# Mutating a nanobody against a DNA-binding protein

The target is a DNA-binding protein: MNQKTLEDVIKTVRVAVVADVCGVSQRAIYKWMDNGKLPRTEYTGETNYAEKIALASNGLFSADAILTIGRNKTTTKKLMGVDS

The starting nanobody, numbered sequentially along its chain: EVQLVESGGGVVQPGGSLRLSCAASGFTISNYIMYWYRQAAGIERELIASIHNLGTLLYVKSVKGRFTISRDNSENTMYLQMNSLRAEDTGLYYCAKDPRLYDDDDDGDRPQKLYWGQGTLVTVSS

All structures and binding effects here come from computation, not from experiment.

## Mutant 1

G55R in CDR2 and G108L in CDR3 give a large predicted loss against the starting design. Binder Gly55 originally grazes target Asp20, and the Gly108 backbone hydrogen-bonds to target Thr41 and Tyr49. The mutant has no reliable binding pose. Replacing glycine can crowd a site or restrict a loop, but neither mutation can be blamed individually.

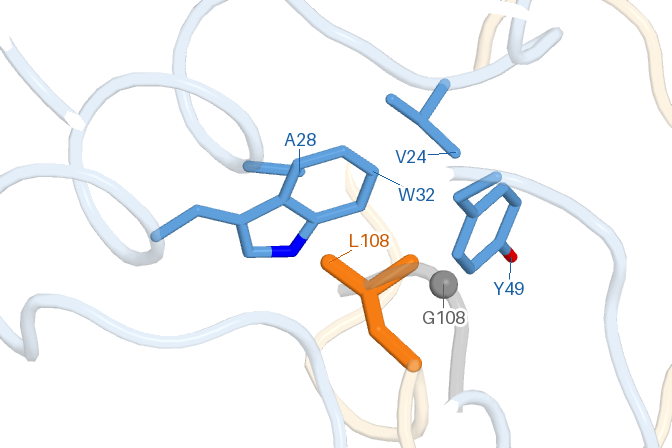
G108L near target Val24, Ala28, Trp32 and Tyr49, with the old side chain gray, the new one orange and target residues blue. These views use one predicted model apiece and draw its polar contacts as dashes; the description keeps to bonds found in a majority of the models.

## Mutant 2

L58V, D107F and G108D also produce a large predicted loss, with no dependable pose. In the starting design, CDR2's Leu58 lies against target Val21, Lys52, Leu55 and Ala56, while CDR3's Asp107 forms a salt bridge with target Lys31. Valine may reach less of that mostly nonpolar patch, and phenylalanine cannot supply the charge.

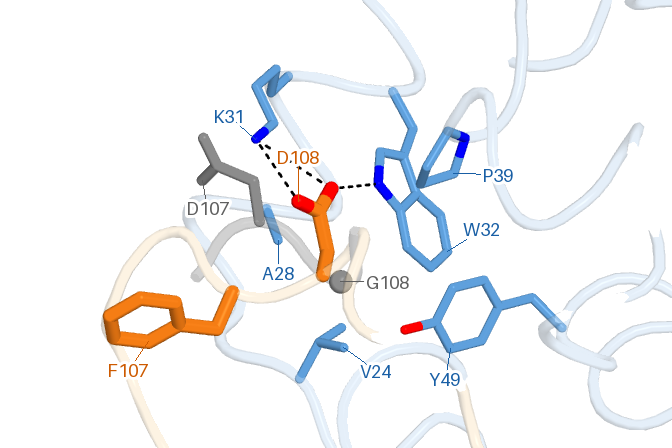
G108D and D107F beside target Lys31, Trp32 and Tyr49.

## Mutant 3

N53R and L54H in CDR2, with D109N in CDR3, bring a predicted gain and become the running best. Arg53 trades a backbone hydrogen bond with target Asp20 for packing and a hydrogen bond at target Gly23. His54 keeps leucine's contacts and adds a hydrogen bond to Asp20. Where Asp109 only skimmed the target, Asn109 rests on its Pro39 and bonds to its Arg40 backbone. Together these apparently outweigh the contacts that binder Tyr35 and Arg100 give up.

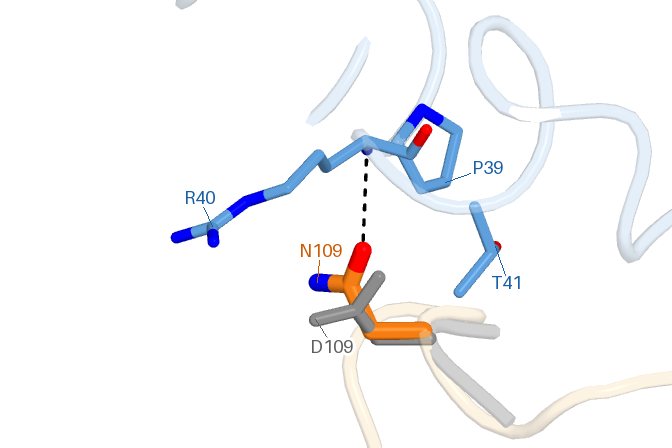
D109N next to target Pro39, Arg40 and Thr41.

## Mutant 4

With H52W, R53H and D105Q, the predicted loss is large. In the running best, CDR2's His52 sits against target Asp20 and Val21 and bonds to their backbones, Arg53 engages target Gly23, and CDR3's Asp105 pairs with target Arg27. The mutant cannot be placed with confidence. Tryptophan may be too bulky for the histidine site, and glutamine lacks the charge for a salt bridge.

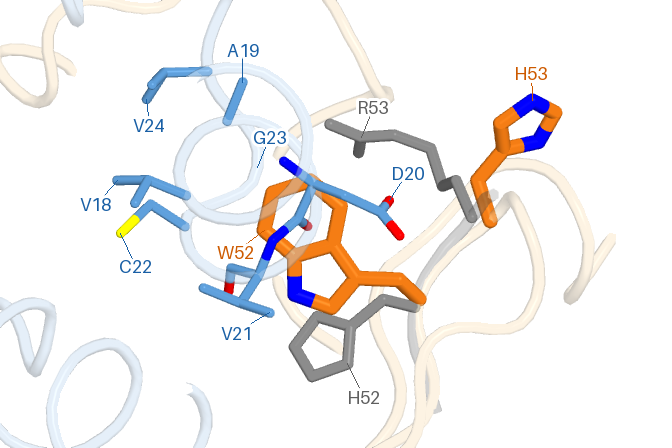
H52W and R53H laid onto the earlier design's pose, near target Asp20, Val21 and Gly23.

## Mutant 5

The CDR3 pair D98E and P111N leads to a large predicted loss. Position 98 stays marginal to target Lys52. Asn111 keeps proline's packing against target Glu46 and adds hydrogen bonds to its backbone. However, the pose shifts, separating binder Val60 from target Leu55 and breaking CDR3 backbone bonds to target Trp32 and Tyr49. Proline's rigidity may have been holding the loop in shape.

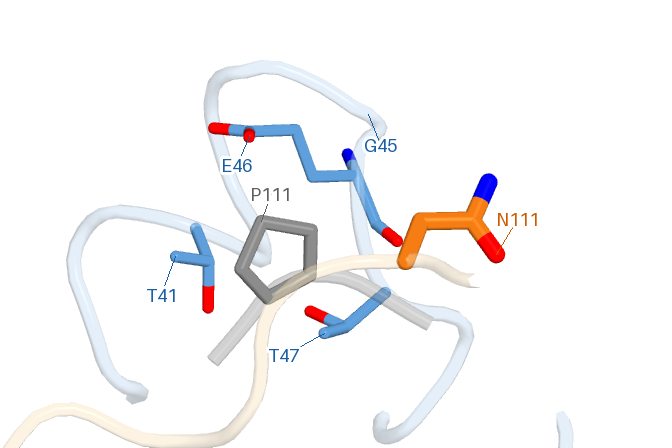
P111N with target Thr41, Gly45, Glu46 and Thr47.

## Mutant 6

G108Y, N109D and Q112E, all in CDR3, leave predicted binding about level and are not carried forward. Tyr108 loses glycine's backbone bonds, and Asp109 touches target Pro39 and Thr41 without bonding to Arg40. Glu112 turns a hydrogen bond with target Lys52 into a salt bridge, which may compensate. A large residue at 108 is evidently tolerable in some combinations.

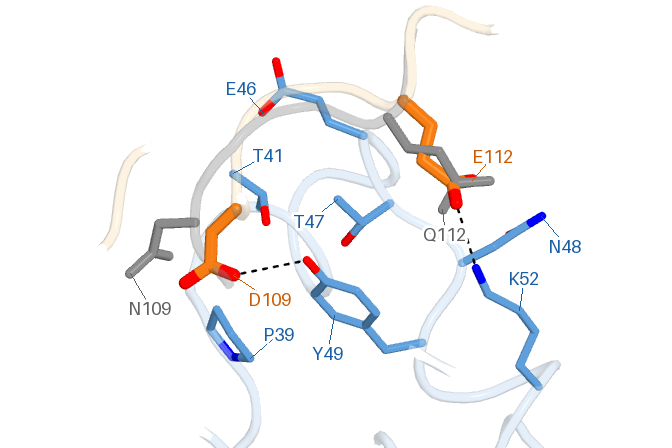
Q112E and N109D among target Pro39, Thr41, Glu46 and Lys52.

## Mutant 7

A large predicted loss follows Y35F and L58H, and no trustworthy pose emerges. CDR1's Tyr35 had hydrogen-bonded to target Lys52, and phenylalanine lacks the hydroxyl for that. His58 puts a polar ring where leucine met target Val21, Leu55 and Ala56. Either change could be responsible.

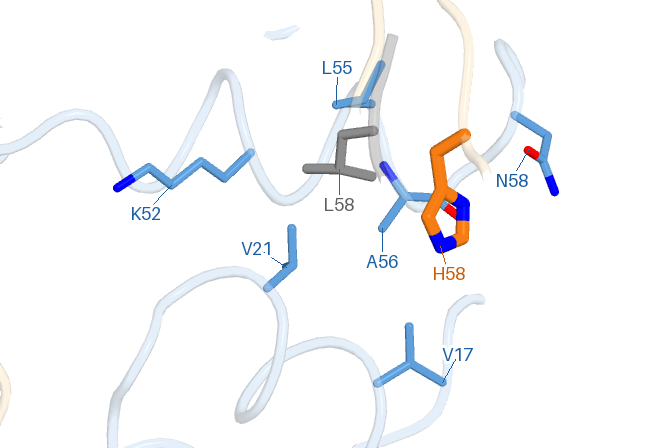
L58H amid target Val21, Lys52, Leu55 and Ala56.

## Mutant 8

G55A, D105S and N109S come out as a predicted loss. Ala55, like glycine, only brushes target Asp20. Ser105 gives up the salt bridge to target Arg27, and Ser109 exchanges contacts with target Pro39 and Arg40 for a backbone bond to Thr41. The missing charge pair is a plausible cause, though it is not tested alone.

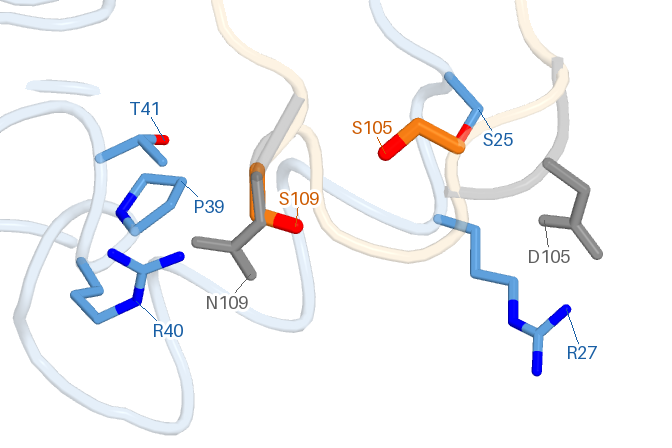
N109S and D105S near target Ser25, Arg27, Pro39 and Thr41.

## Mutant 9

Combining N31D, H52Y and D106S yields a large predicted loss and leaves the pose uncertain. CDR1's Asn31 had no steady target contact, and CDR3's Asp106 had only glancing ones. Suspicion therefore falls on binder position 52, where a larger aromatic ring again replaces the histidine fitted against target Asp20 and Val21.

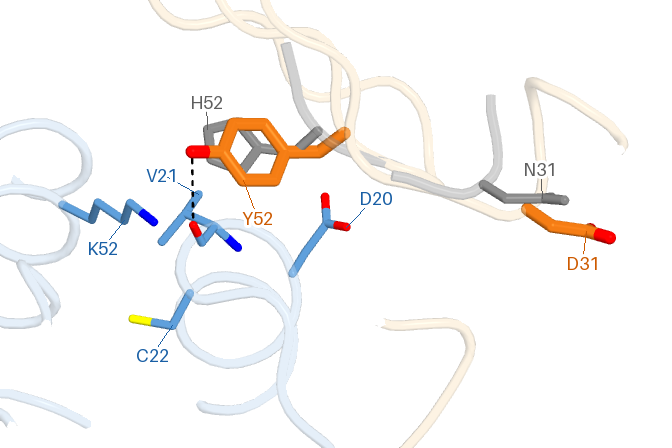
H52Y and N31D with target Asp20, Val21, Cys22 and Lys52.

## Mutant 10

For Y59F, Y102F and P111L, the result is a large predicted loss without a credible pose. Tyr59 in CDR2 and Tyr102 in CDR3 hardly reach the target in the running best, so contacts say little about their hydroxyls. Binder Pro111 had rested on target Glu46, and replacing it may loosen the loop, as suspected in mutant 5.

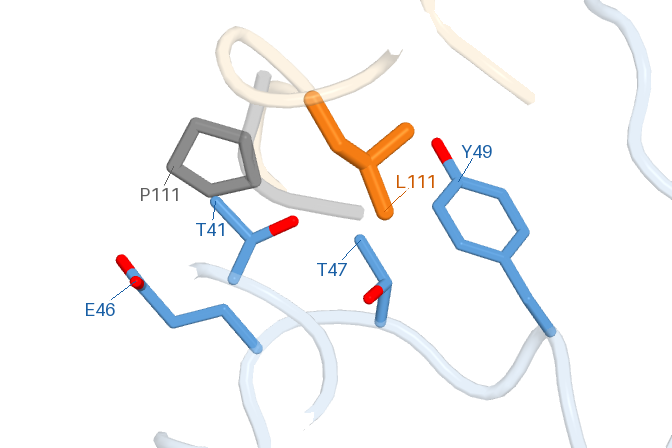
P111L beside target Thr41, Glu46, Thr47 and Tyr49.

## Mutant 11

The reversions R53N and H54L cause a predicted loss. Asn53 lets go of target Gly23 and resumes its backbone bond to target Asp20, while Leu54 lacks histidine's side-chain bond to that aspartate. Since binder Asn109 remains, the CDR2 pair from mutant 3 contributes in its own right, although this does not tell its two members apart.

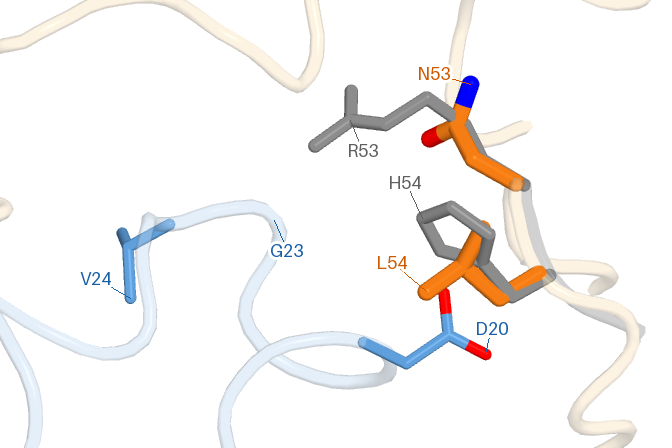
H54L and R53N near target Asp20, Gly23 and Val24.

## Mutant 12

H52Y, N109D and Q112E together give a large predicted loss, and the binder finds no convincing position. Asn109 had bonded to target Arg40 and Gln112 to target Lys52, but both replacements were tolerated alongside G108Y in mutant 6. That points, without proof, to the removal of binder His52 from target Asp20 and Val21.

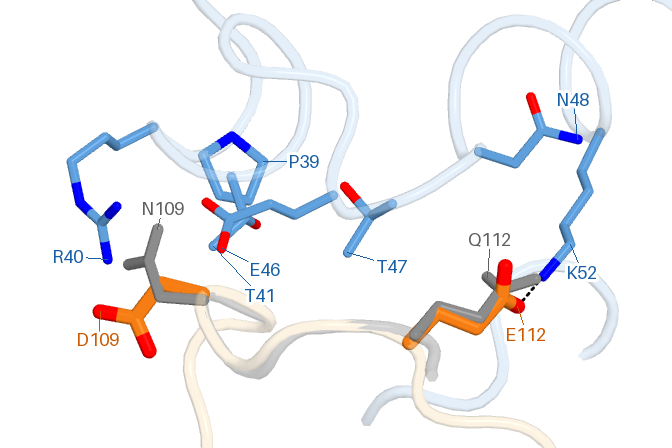
Q112E and N109D with target Pro39, Arg40, Glu46 and Lys52.

## Mutant 13

I33V, Y59A and D107I, one in each CDR, incur a large predicted loss. Binder Ile33 and Tyr59 had touched the target only lightly. Ile107 keeps the backbone bond to target Trp32 and lies against target Lys31, but cannot form the salt bridge. Binder Gln112 also loses contacts with target Thr47 and Lys52. Nonpolar contact seems a poor substitute for charge here, though the other mutations may disturb loop support.

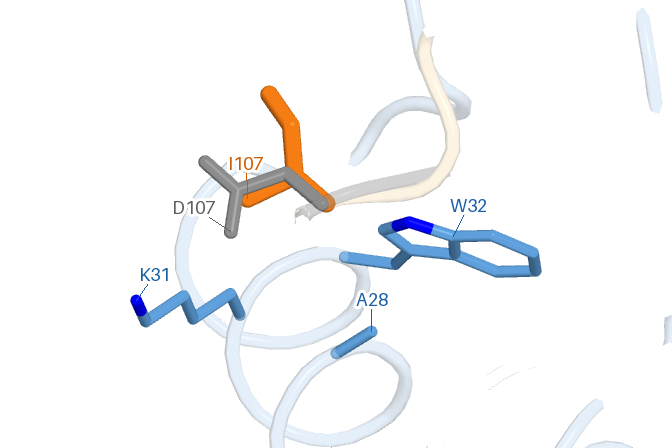
D107I next to target Ala28, Lys31 and Trp32.

## Mutant 14

T56K, D107E and N109L show a large predicted loss, with the pose unresolved. CDR2's Thr56 had bonded to target Asp20 through both backbone and side chain, a close fit that lysine may not reproduce despite its complementary charge. Glu107 stays acidic but changes the reach toward target Lys31, and Leu109 has no amide to offer target Arg40.

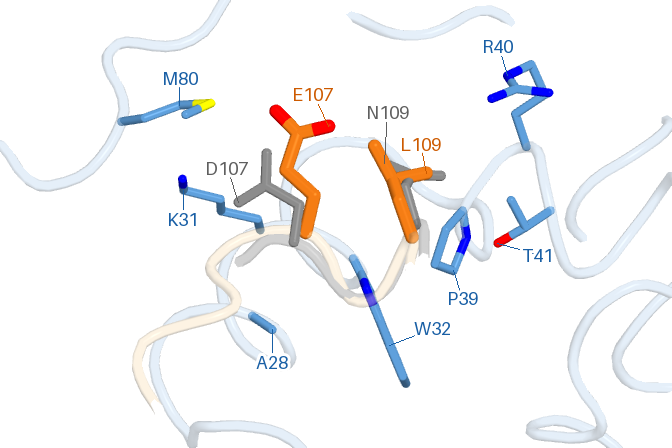
D107E and N109L around target Lys31, Trp32, Pro39 and Arg40.

## Mutant 15

H54L and Q112V deliver a predicted gain, making this the running best. Leu54 drops the side-chain bond to target Asp20. Val112 drops the bond to target Lys52 but retains the backbone pairing with Glu46 and packing against Thr47.

Elsewhere, binder Tyr35 again leans on target Lys52 and binder Arg100 regains its bond to target Cys22, while binder His52 and Asn109 lose their hydrogen bonds. These contacts do not readily explain the gain.

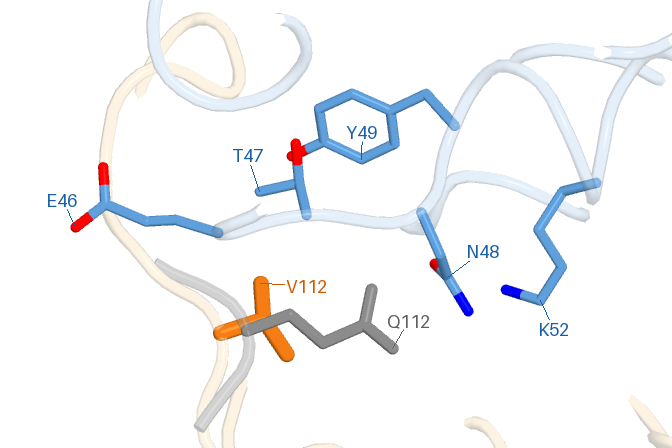
Q112V beside target Glu46, Thr47, Tyr49 and Lys52.

## Mutant 16

R100L, N109D and V112R in CDR3 add a predicted gain and are carried forward as the running best. Arg100 had bonded to target Tyr49 and the Cys22 backbone, whereas Leu100 makes no lasting contact. Arg112 takes over both bonds, reaches the target's Gly23 backbone and lies against Tyr49, keeping valine's contacts too. Position 109 remains peripheral. Arginine appears to serve this site better from 112 than from 100, although the three mutations are not separated.

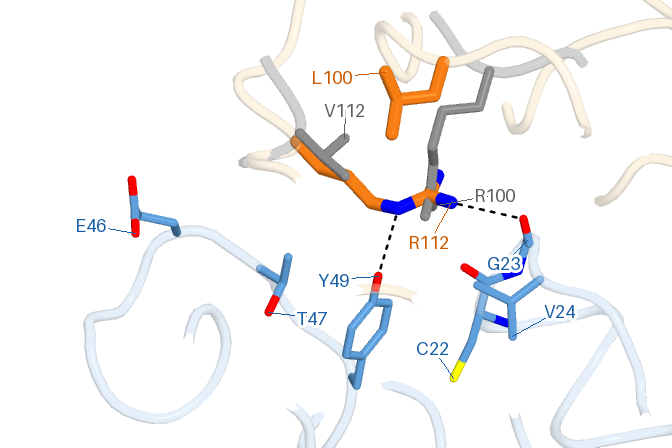
V112R and R100L with target Cys22, Gly23, Glu46 and Tyr49.

## Mutant 17

Changing three neighbors with D107T, G108D and D109E results in a large predicted loss. Thr107 gives up target Lys31 and Trp32. Asp108 and Glu109 both form salt bridges with that lysine, and Asp108 settles among target Val24, Ala28, Trp32 and Pro39. Burying a carboxylate in such nonpolar surroundings may cost more than the new bonds repay. Binder Arg112 also ends up near the like charge of target Lys52.

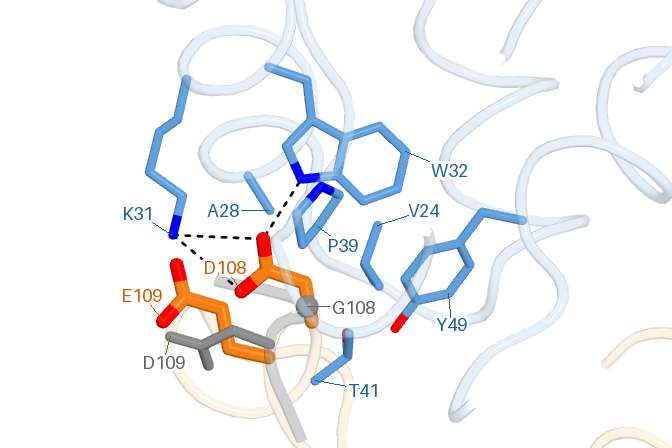
G108D and D109E among target Val24, Ala28, Lys31, Trp32 and Pro39.

## Mutant 18

Y102W, D109N and R112T amount to a large predicted loss. Trp102 keeps tyrosine's packing and adds a bond to the target's Val24 backbone, and Asn109 recovers target Pro39 and Arg40. Thr112, however, merely grazes target Glu46. The disappearance of arginine's whole network is the likeliest explanation.

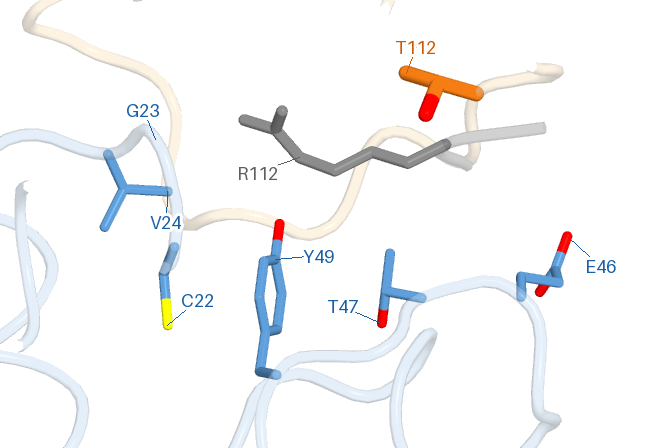
R112T near target Cys22, Gly23, Glu46, Thr47 and Tyr49.

## The overall best design

Mutant 16 is the overall best: EVQLVESGGGVVQPGGSLRLSCAASGFTISNYIMYWYRQAAGIERELIASIHRLGTLLYVKSVKGRFTISRDNSENTMYLQMNSLRAEDTGLYYCAKDPLLYDDDDDGDRPRKLYWGQGTLVTVSS

It differs from the start by N53R, R100L and Q112R, and shows a large predicted gain over it, with a confidently modelled interface.

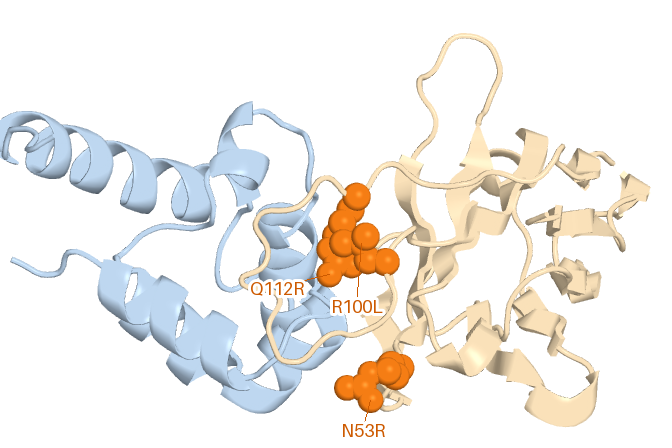
The whole final complex, with the target pale blue, the binder pale orange and side chains that differ from the start as orange spheres.

## What this target wants from a binder

Every mutant combines mutations, so preferences at single positions are inferences.

Around target Asp20 and Val21, the predictions favor a closely fitted CDR2, with histidine at 52, a small hydroxyl side chain at 56 and backbone hydrogen bonds from 54 to 56. They favor leucine at 58 for the nonpolar patch formed by target Val21, Leu55 and Ala56, and tyrosine at 35 to bond with target Lys52. Binder Arg53 is retained, but is not among the final design's main contacts.

In CDR3, the predictions favor aspartates at 105 and 107, facing target Arg27 and Lys31, along with glycine at 108 and proline at 111. At 112, they favor arginine in combination with Leu100, where its long side chain reaches target Tyr49 and the Cys22 and Gly23 backbones. Position 109 accepts aspartate or asparagine.

The predictions argue against larger aromatics at binder position 52, a shorter or polar residue at 58, aspartate at 108, replacing Pro111 and neutralizing 105 or 107. They also favor preserving the overall fit, since new hydrogen bonds and salt bridges repeatedly accompany large predicted losses when established contacts give way.